# Reshaping a minibinder against a tail assembly chaperone

The starting design is an 83-residue minibinder that rests three helices on its target, a tail assembly chaperone. The first helix lies along a largely hydrophobic surface, the second runs beside the target's C-terminal stretch, and the third meets a loop. All structures and binding effects described here are computed, and none has been measured.

Target sequence: MQDHETQIGECTYKLRAANFIEAKIEAFKLTTLLKGCFSASESVNFDIGQLLVNINSPAMADVEKFILKHAVVVDEHNKTFLLQKSDEANTFFNTHRDHYFSFIFEGLKFHFLGFLPNGLASKVSTLDLGKLVDSAM

Starting binder sequence: SMMLIALAALALQLLYAFFRPEGGQEEYEEFQEAMERFLDRMAEAEEKMEEMSEEEREEIERELARELYRLMRRYMRMVARHQ

A model of the two together, with the target as the first chain:
Amino acid sequence: MQDHETQIGECTYKLRAANFIEAKIEAFKLTTLLKGCFSASESVNFDIGQLLVNINSPAMADVEKFILKHAVVVDEHNKTFLLQKSDEANTFFNTHRDHYFSFIFEGLKFHFLGFLPNGLASKVSTLDLGKLVDSAM
Amino acid sequence: SMMLIALAALALQLLYAFFRPEGGQEEYEEFQEAMERFLDRMAEAEEKMEEMSEEEREEIERELARELYRLMRRYMRMVARHQ
């Protein structure tokens, strides 16, 4: 798995490959998003409220930290921020909050697509969360 | 809402990738095809979101959420049958 660069706004995000075992552990944590989201036999939709709760879980906080740990961003002024460092990540995202969820989703795709069968991986890779976030206004 | 659907879909795909019991290979292939079609529909909706009214966006989001729920239920039934 090769390092990956992606553009969000005027910033260049550089994502580093992680150790296989570390990535697998974090991928398992991502599956916990579904905990309790489909439980009632009468429901025909998944529970959005429970999903929002799960997004704020300690397991998902670990996944976010894992993505930050393997990321660097170069801002519009050509300044580099090491997102593994809490101070630098806070400084950068305080002025780029609208990038954060797009960045996280790109990280999820980069680190976890390799665990998917080829047919699914190719289709997930075409999703652009930046568009999805913009449309969800 | 599309973001939440996309995250839930990714989580389901990881479950499928990690927890495929032996036996029922044909059933899992059919499930994967259904998931692929769902992802095609998500991508199609994503491309057309700017052209949609707010009412149309809410409708497609509800439809995608319902379809994802059915896929999650289908996956869980497959796992339960092969335990």

Each mutant is compared with the baseline, the best design up to that point. Residues belong to the binder unless identified as the target's.

## 1. Position 8

What happens with methionine in place of Ala8, a first-helix residue that only grazes the target's Leu34 and Leu51?

The substitution is computed to be favorable, and this mutant becomes the baseline. Met8 packs against both leucines and the target's Phe46. Its long, flexible side chain probably fills hydrophobic space that alanine leaves empty.

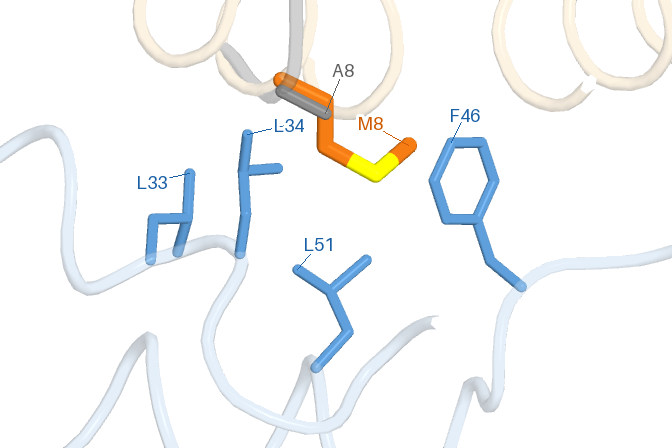
Methionine (orange) in place of Ala8 (gray), with the target's Leu33, Leu34, Phe46 and Leu51 in blue. In every panel, a dashed line is a polar contact in that particular model; the text counts only contacts that most of the models share.

## 2. Positions 15 and 69

Leu15 touches the target's Thr31. On the third helix, Tyr69 lies against the target's Phe38 and Ser43 through Phe46, hydrogen-bonding to that loop's backbone. What do arginine in place of Leu15 and glutamine in place of Tyr69 do?

The pair is computed to be about neutral, so the baseline stays. Arg15 still meets the threonine, while Gln69 retains only the target's Phe46. Arg73 shifts its backbone hydrogen bond from the target's Ser43 to Val44 and gains a contact with its Glu42, perhaps compensating.

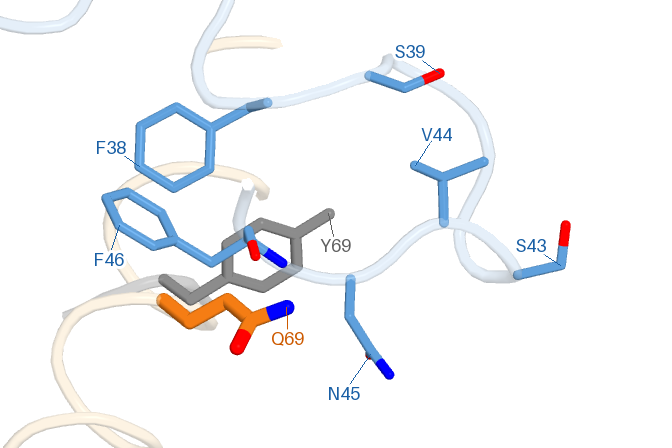
Glutamine in place of Tyr69, beside the target's Phe38, Ser43 and Phe46.

## 3. Positions 31, 65 and 69

Phe31, on the second helix, has no steady target contact, Ala65 brushes the target's Phe46, and Tyr69 lines the loop. How does the binder fare with leucine in place of Phe31, serine in place of Ala65 and histidine in place of Tyr69?

This mutant is computed to be strongly unfavorable. Neither Leu31 nor Ser65 holds a contact, and His69 keeps only the target's Phe46. Several first-helix contacts also vanish, but no single substitution can be blamed yet.

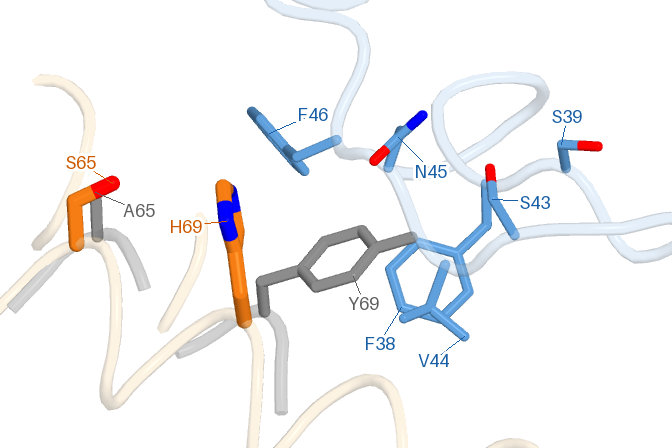
Histidine in place of Tyr69 and serine in place of Ala65, near the target's Phe38 and Phe46.

## 4. Position 69

What about histidine in place of Tyr69 alone, given tyrosine's extensive contact with the loop?

The computed effect is negligible, and the baseline stands. His69 packs on the target's Val44 and Phe46 and hydrogen-bonds to its Ser43 backbone. Tyrosine's wider reach appears dispensable.

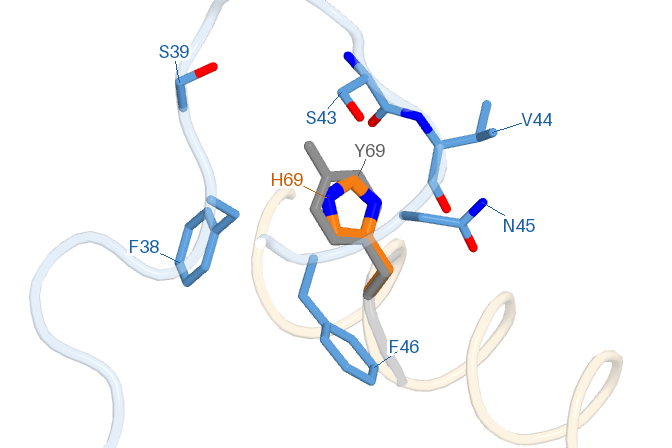
Histidine in place of Tyr69, with the target's Ser43, Val44 and Phe46.

## 5. Position 65

And what of serine in place of Ala65 alone, at the fringe of the target's Phe46?

This too is computed to be essentially neutral and is not kept. Ser65 skims the same ring. The loss in mutant 3 therefore probably comes from replacing Phe31, which may support the binder's fold, or from combining the substitutions.

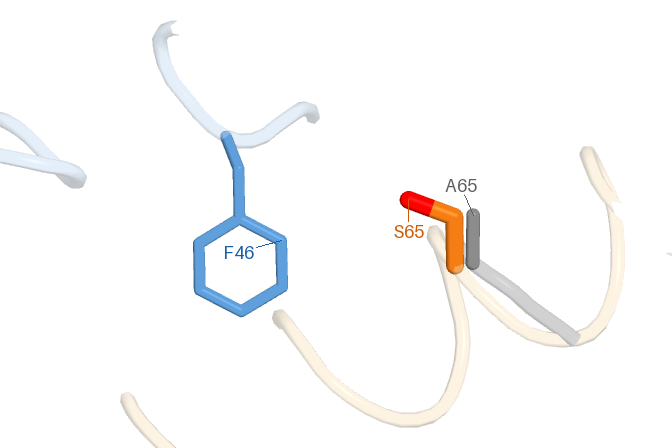
Serine in place of Ala65, next to the target's Phe46.

## 6. Position 11

Ala11 nestles against the target's Leu30, Leu33 and Leu34. What follows from glycine in place of Ala11?

Removing this methyl group is computed to be highly unfavorable. Gly11 hardly reaches the target, and Leu14 loses the target's Ala27 and Phe112. Glycine likely both leaves a cavity and loosens the helix.

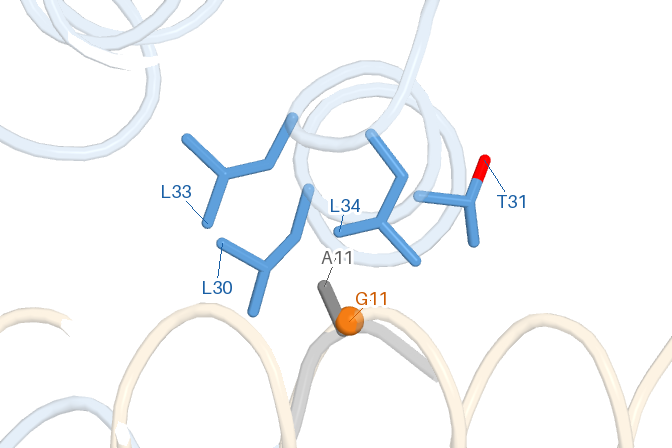
Glycine in place of Ala11, facing the target's Leu30, Leu33 and Leu34.

## 7. Positions 10, 13 and 69

Leu10 contacts the target's Leu30 and Leu108, Gln13 its Leu116 and Leu120, and Tyr69 its loop. What comes of phenylalanine in place of Leu10, leucine in place of Gln13 and histidine in place of Tyr69?

The combination is computed to be favorable, and all three enter the baseline. Phe10 reaches the target's Leu108, Lys109, Phe112 and Leu129. Leu13 offers glutamine's two partners a nonpolar surface, while His69 touches only the target's Phe46. Since histidine alone changes little, better hydrophobic packing at 10, 13 or both is the likely source of the gain.

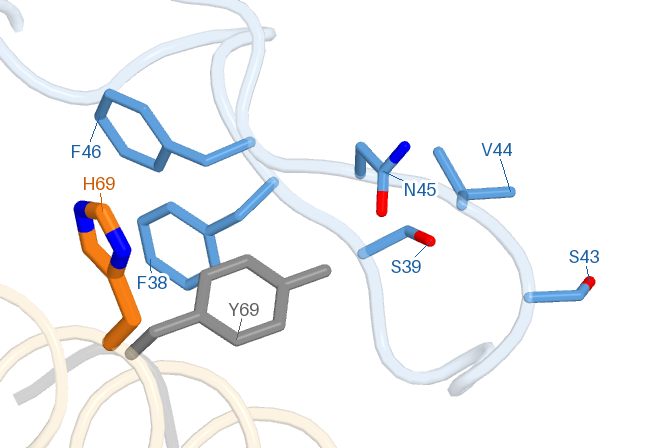
Histidine in place of Tyr69, alongside the target's loop from Phe38 to Phe46.

## 8. Positions 18 and 42

Phe18 sits against the target's Ala27, Phe28 and Phe115, while Met42 lightly touches its Leu127, Leu129 and Leu132. What is the effect of lysine in place of both Phe18 and Met42?

The result is computed to be very unfavorable. Lys18 keeps only the target's Phe28, and Lys42 just grazes its Leu129. Both put charge among nonpolar groups, so either could be responsible.

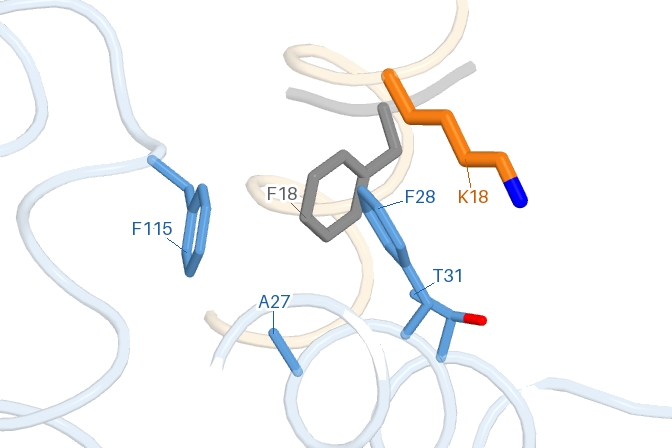
Lysine in place of Phe18, near the target's Ala27, Phe28 and Phe115.

## 9. Positions 13 and 14

Leu13 rests on the target's Leu116 and Leu120, and Leu14 on its Ala27, Leu30 and Phe112. How do valine in place of Leu13 and glutamate in place of Leu14 compare?

Together they are computed to be unfavorable. Val13 keeps both partners, but Glu14 trades the target's Ala27 and Leu30 for its Leu116. Burying a carboxylate is a plausible cost, though valine's weaker helix preference may contribute.

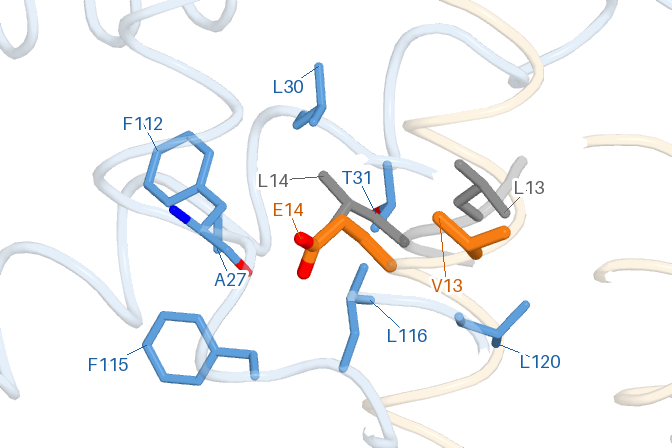
Valine in place of Leu13 and glutamate in place of Leu14, with the target's Leu30, Phe112, Leu116 and Leu120.

## 10. Positions 14 and 17

Leu14 meets the target's Ala27, Leu30 and Phe112, and Ala17 meets its Leu116. What happens with valine in place of Leu14 and leucine in place of Ala17?

The mutant is computed to be strongly unfavorable, and no reliable bound arrangement emerges. With no contacts to inspect, one can only speculate that valine is too short or leucine too bulky.

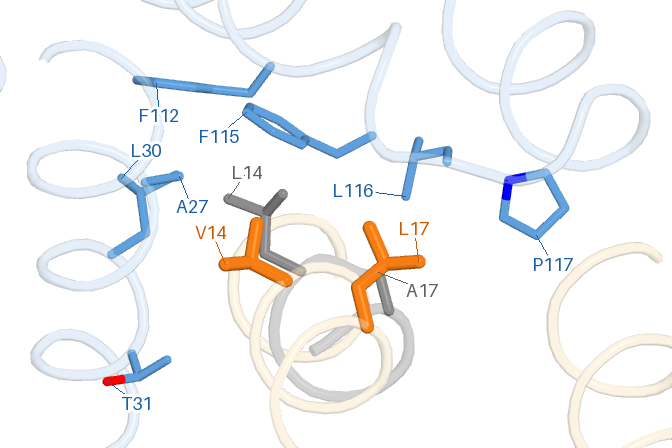
Valine in place of Leu14 and leucine in place of Ala17, with the target's Ala27, Leu30, Phe112 and Leu116.

## 11. Positions 39 and 73

Leu39 packs against the target's Lys123 and Val124, while Arg73 skims its Ser39, Ser41 and Glu42. What do asparagine in place of Leu39 and glutamine in place of Arg73 bring?

A large unfavorable effect is computed. Asn39 loses the valine. Gln73 hydrogen-bonds to the target's Ser41 backbone, but Met76 and Arg77 lose contacts with that loop. Lost nonpolar packing at either site could outweigh the new bond.

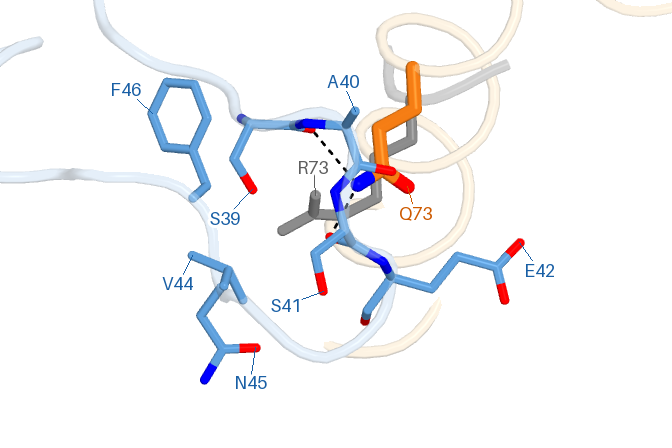
Glutamine in place of Arg73, beside the target's Ser39, Ser41 and Glu42.

## 12. Position 46

The binder's Glu46 touches the target's Leu132 and hydrogen-bonds to its Asp128 backbone, despite lying near that residue's negative charge. How does tyrosine in place of Glu46 fare?

It is computed to be unfavorable. Tyr46 packs on the target's Leu127, Leu129 and Leu132, but the hydrogen bond disappears, as do contacts from Met2 and Met49. These losses may matter more than relieving the repulsion.

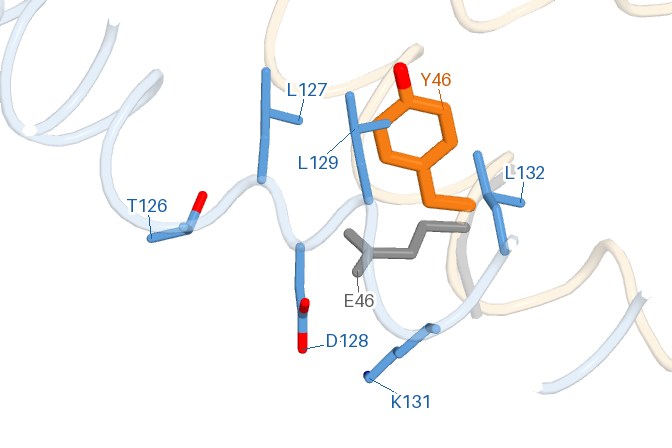
Tyrosine in place of Glu46, with the target's Leu127, Asp128, Leu129 and Leu132.

## 13. Positions 16 and 39

Tyr16 covers the target's Pro117 and Leu120, and Leu39 its Lys123 and Val124. What results from isoleucine in place of Tyr16 and valine in place of Leu39?

The pair is computed to be highly unfavorable. Ile16 makes no lasting contact, whereas Val39 keeps both partners and adds the target's Leu127. That points toward the missing ring, although valine's effect is not isolated.

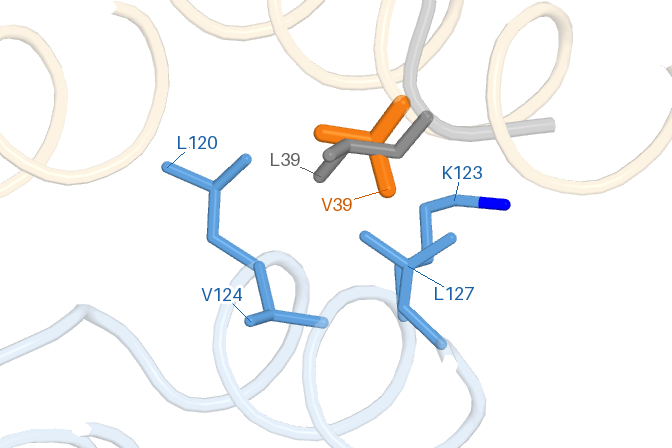
Valine in place of Leu39, near the target's Lys123, Val124 and Leu127.

## 14. Positions 13 and 73

With Leu13 on the target's Leu116 and Leu120, and Arg73 at the edge of its loop, what do isoleucine in place of Leu13 and glutamate in place of Arg73 do?

They are computed to be unfavorable. Ile13 preserves both contacts, while Glu73 only brushes the target's Ser43, and Met76 and Arg77 again slip off the loop. Reversing the charge near the target's Glu42 may hurt, as may isoleucine's branched shape.

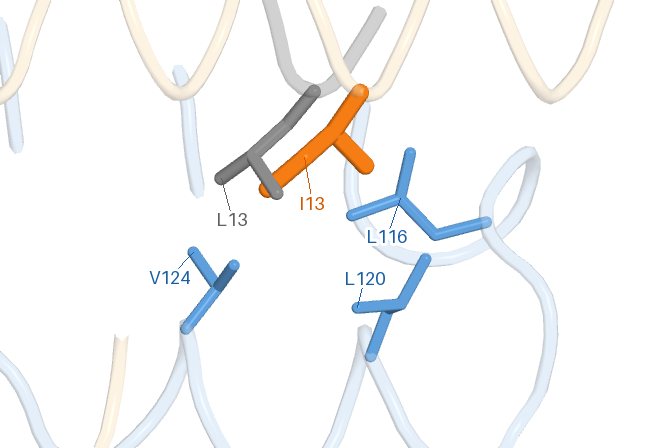
Isoleucine in place of Leu13, against the target's Leu116 and Leu120.

## 15. Position 7

Leu7 leans on the target's Phe105. What changes with glycine in place of Leu7?

The substitution is computed to be unfavorable. Gly7 loses the aromatic partner and scarcely touches the target's Leu33. Reduced packing and a floppier helix are both likely costs.

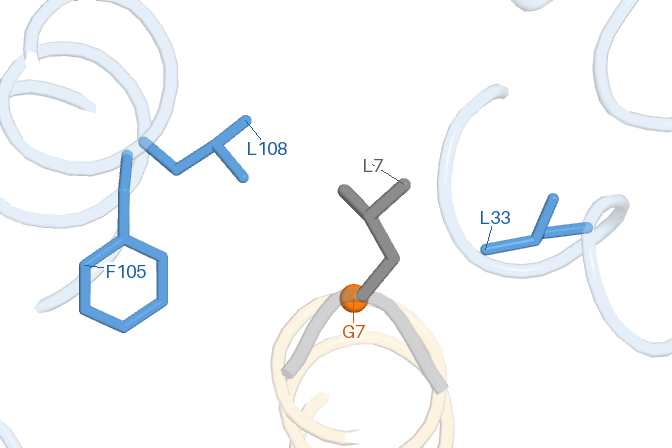
Glycine in place of Leu7, with the target's Leu33, Phe105 and Leu108.

## 16. Positions 16 and 72

Tyr16 contacts the target's Pro117 and Leu120, and Met72 its Leu34, Phe38 and Phe46. What about phenylalanine in place of Tyr16 and valine in place of Met72?

This mutant is computed to be favorable and becomes the baseline. Phe16 keeps both partners without the hydroxyl. Val72 gives up the target's Phe46, while Met8 gains its Phe38. The shorter valine may let neighbors settle, but the two contributions cannot be separated.

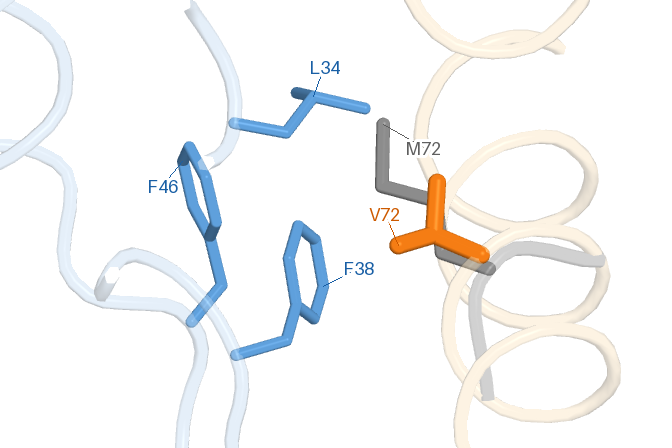
Valine in place of Met72, beside the target's Leu34, Phe38 and Phe46.

## 17. Position 40

Asp40 forms a salt bridge with the target's Lys123. What does alanine in place of Asp40 do?

The change is computed to be unfavorable. Ala40 has no steady contact, and Met42 loses the target's Leu127. The charge pair probably helps anchor the second helix.

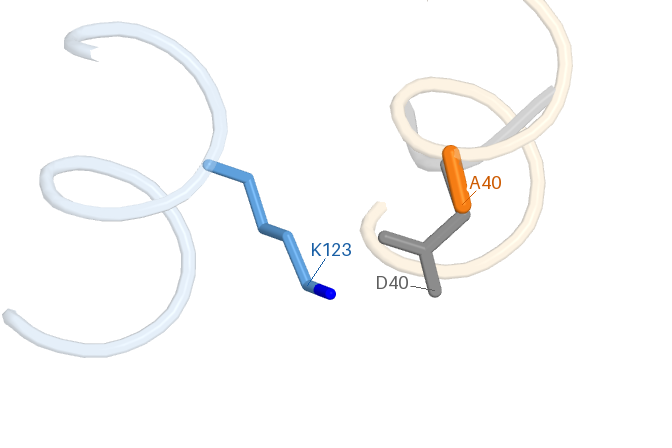
Alanine in place of Asp40, opposite the target's Lys123.

## 18. Positions 11 and 36

Ala11 now touches the target's Leu33 and Leu34, and Glu36 its Gly119, Leu120 and Lys123. What follows from glycine in place of Ala11 and alanine in place of Glu36?

The computed outcome is strongly unfavorable. Gly11 makes only glancing contacts, and Ala36 retains just the lysine. Glycine alone carries a large penalty in mutant 6, so it could explain this result, leaving the importance of Glu36 unresolved.

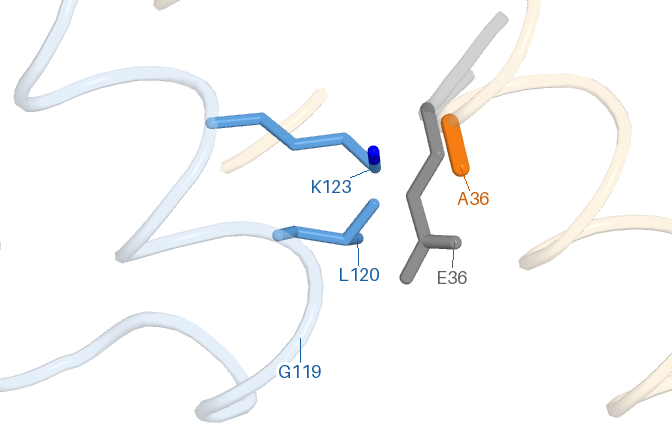
Alanine in place of Glu36, with the target's Gly119, Leu120 and Lys123.

## The resulting design

Mutant 16 is the best overall, carrying Met8, Phe10, Leu13, Phe16, His69 and Val72. It is computed to be far more favorable than the starting design, with a confidently predicted interface.

Final binder sequence: SMMLIALMAFALLLLFAFFRPEGGQEEYEEFQEAMERFLDRMAEAEEKMEEMSEEEREEIERELARELHRLVRRYMRMVARHQ

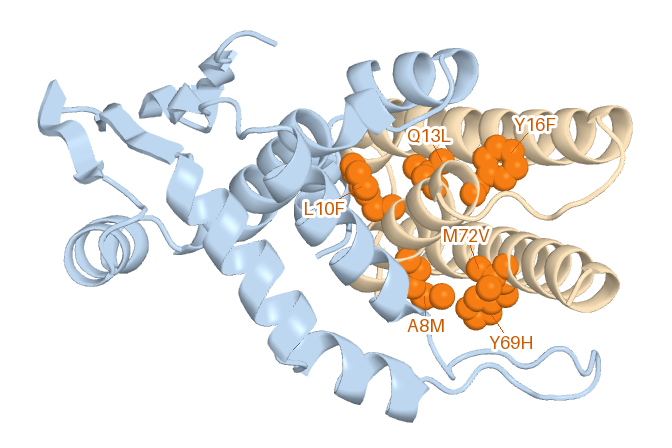
The final complex, with the target pale blue, the binder pale orange and side chains that differ from the start as orange spheres.

## What this target wants

The predictions favor a closely fitted hydrophobic face on the first helix: leucine at 7, methionine at 8 against the target's Leu34, Phe46 and Leu51, and alanine at 11. Evidence from combined substitutions also supports rings at 10, 16 and 18, leucines at 13 and 14, and a small residue at 17.

On the second helix, they favor Asp40 paired with the target's Lys123 and Glu46 bonded to its backbone. Less certainly, they support keeping Phe31, Leu39 and Met42. On the third helix, positions 65 and 69 tolerate the small or polar replacements tried, valine fits at 72, and Arg73 seems worth retaining.

The predictions argue against glycine in the first helix, charges facing nonpolar patches, and giving up a salt bridge or the backbone hydrogen bond at 46 for a less polar side chain.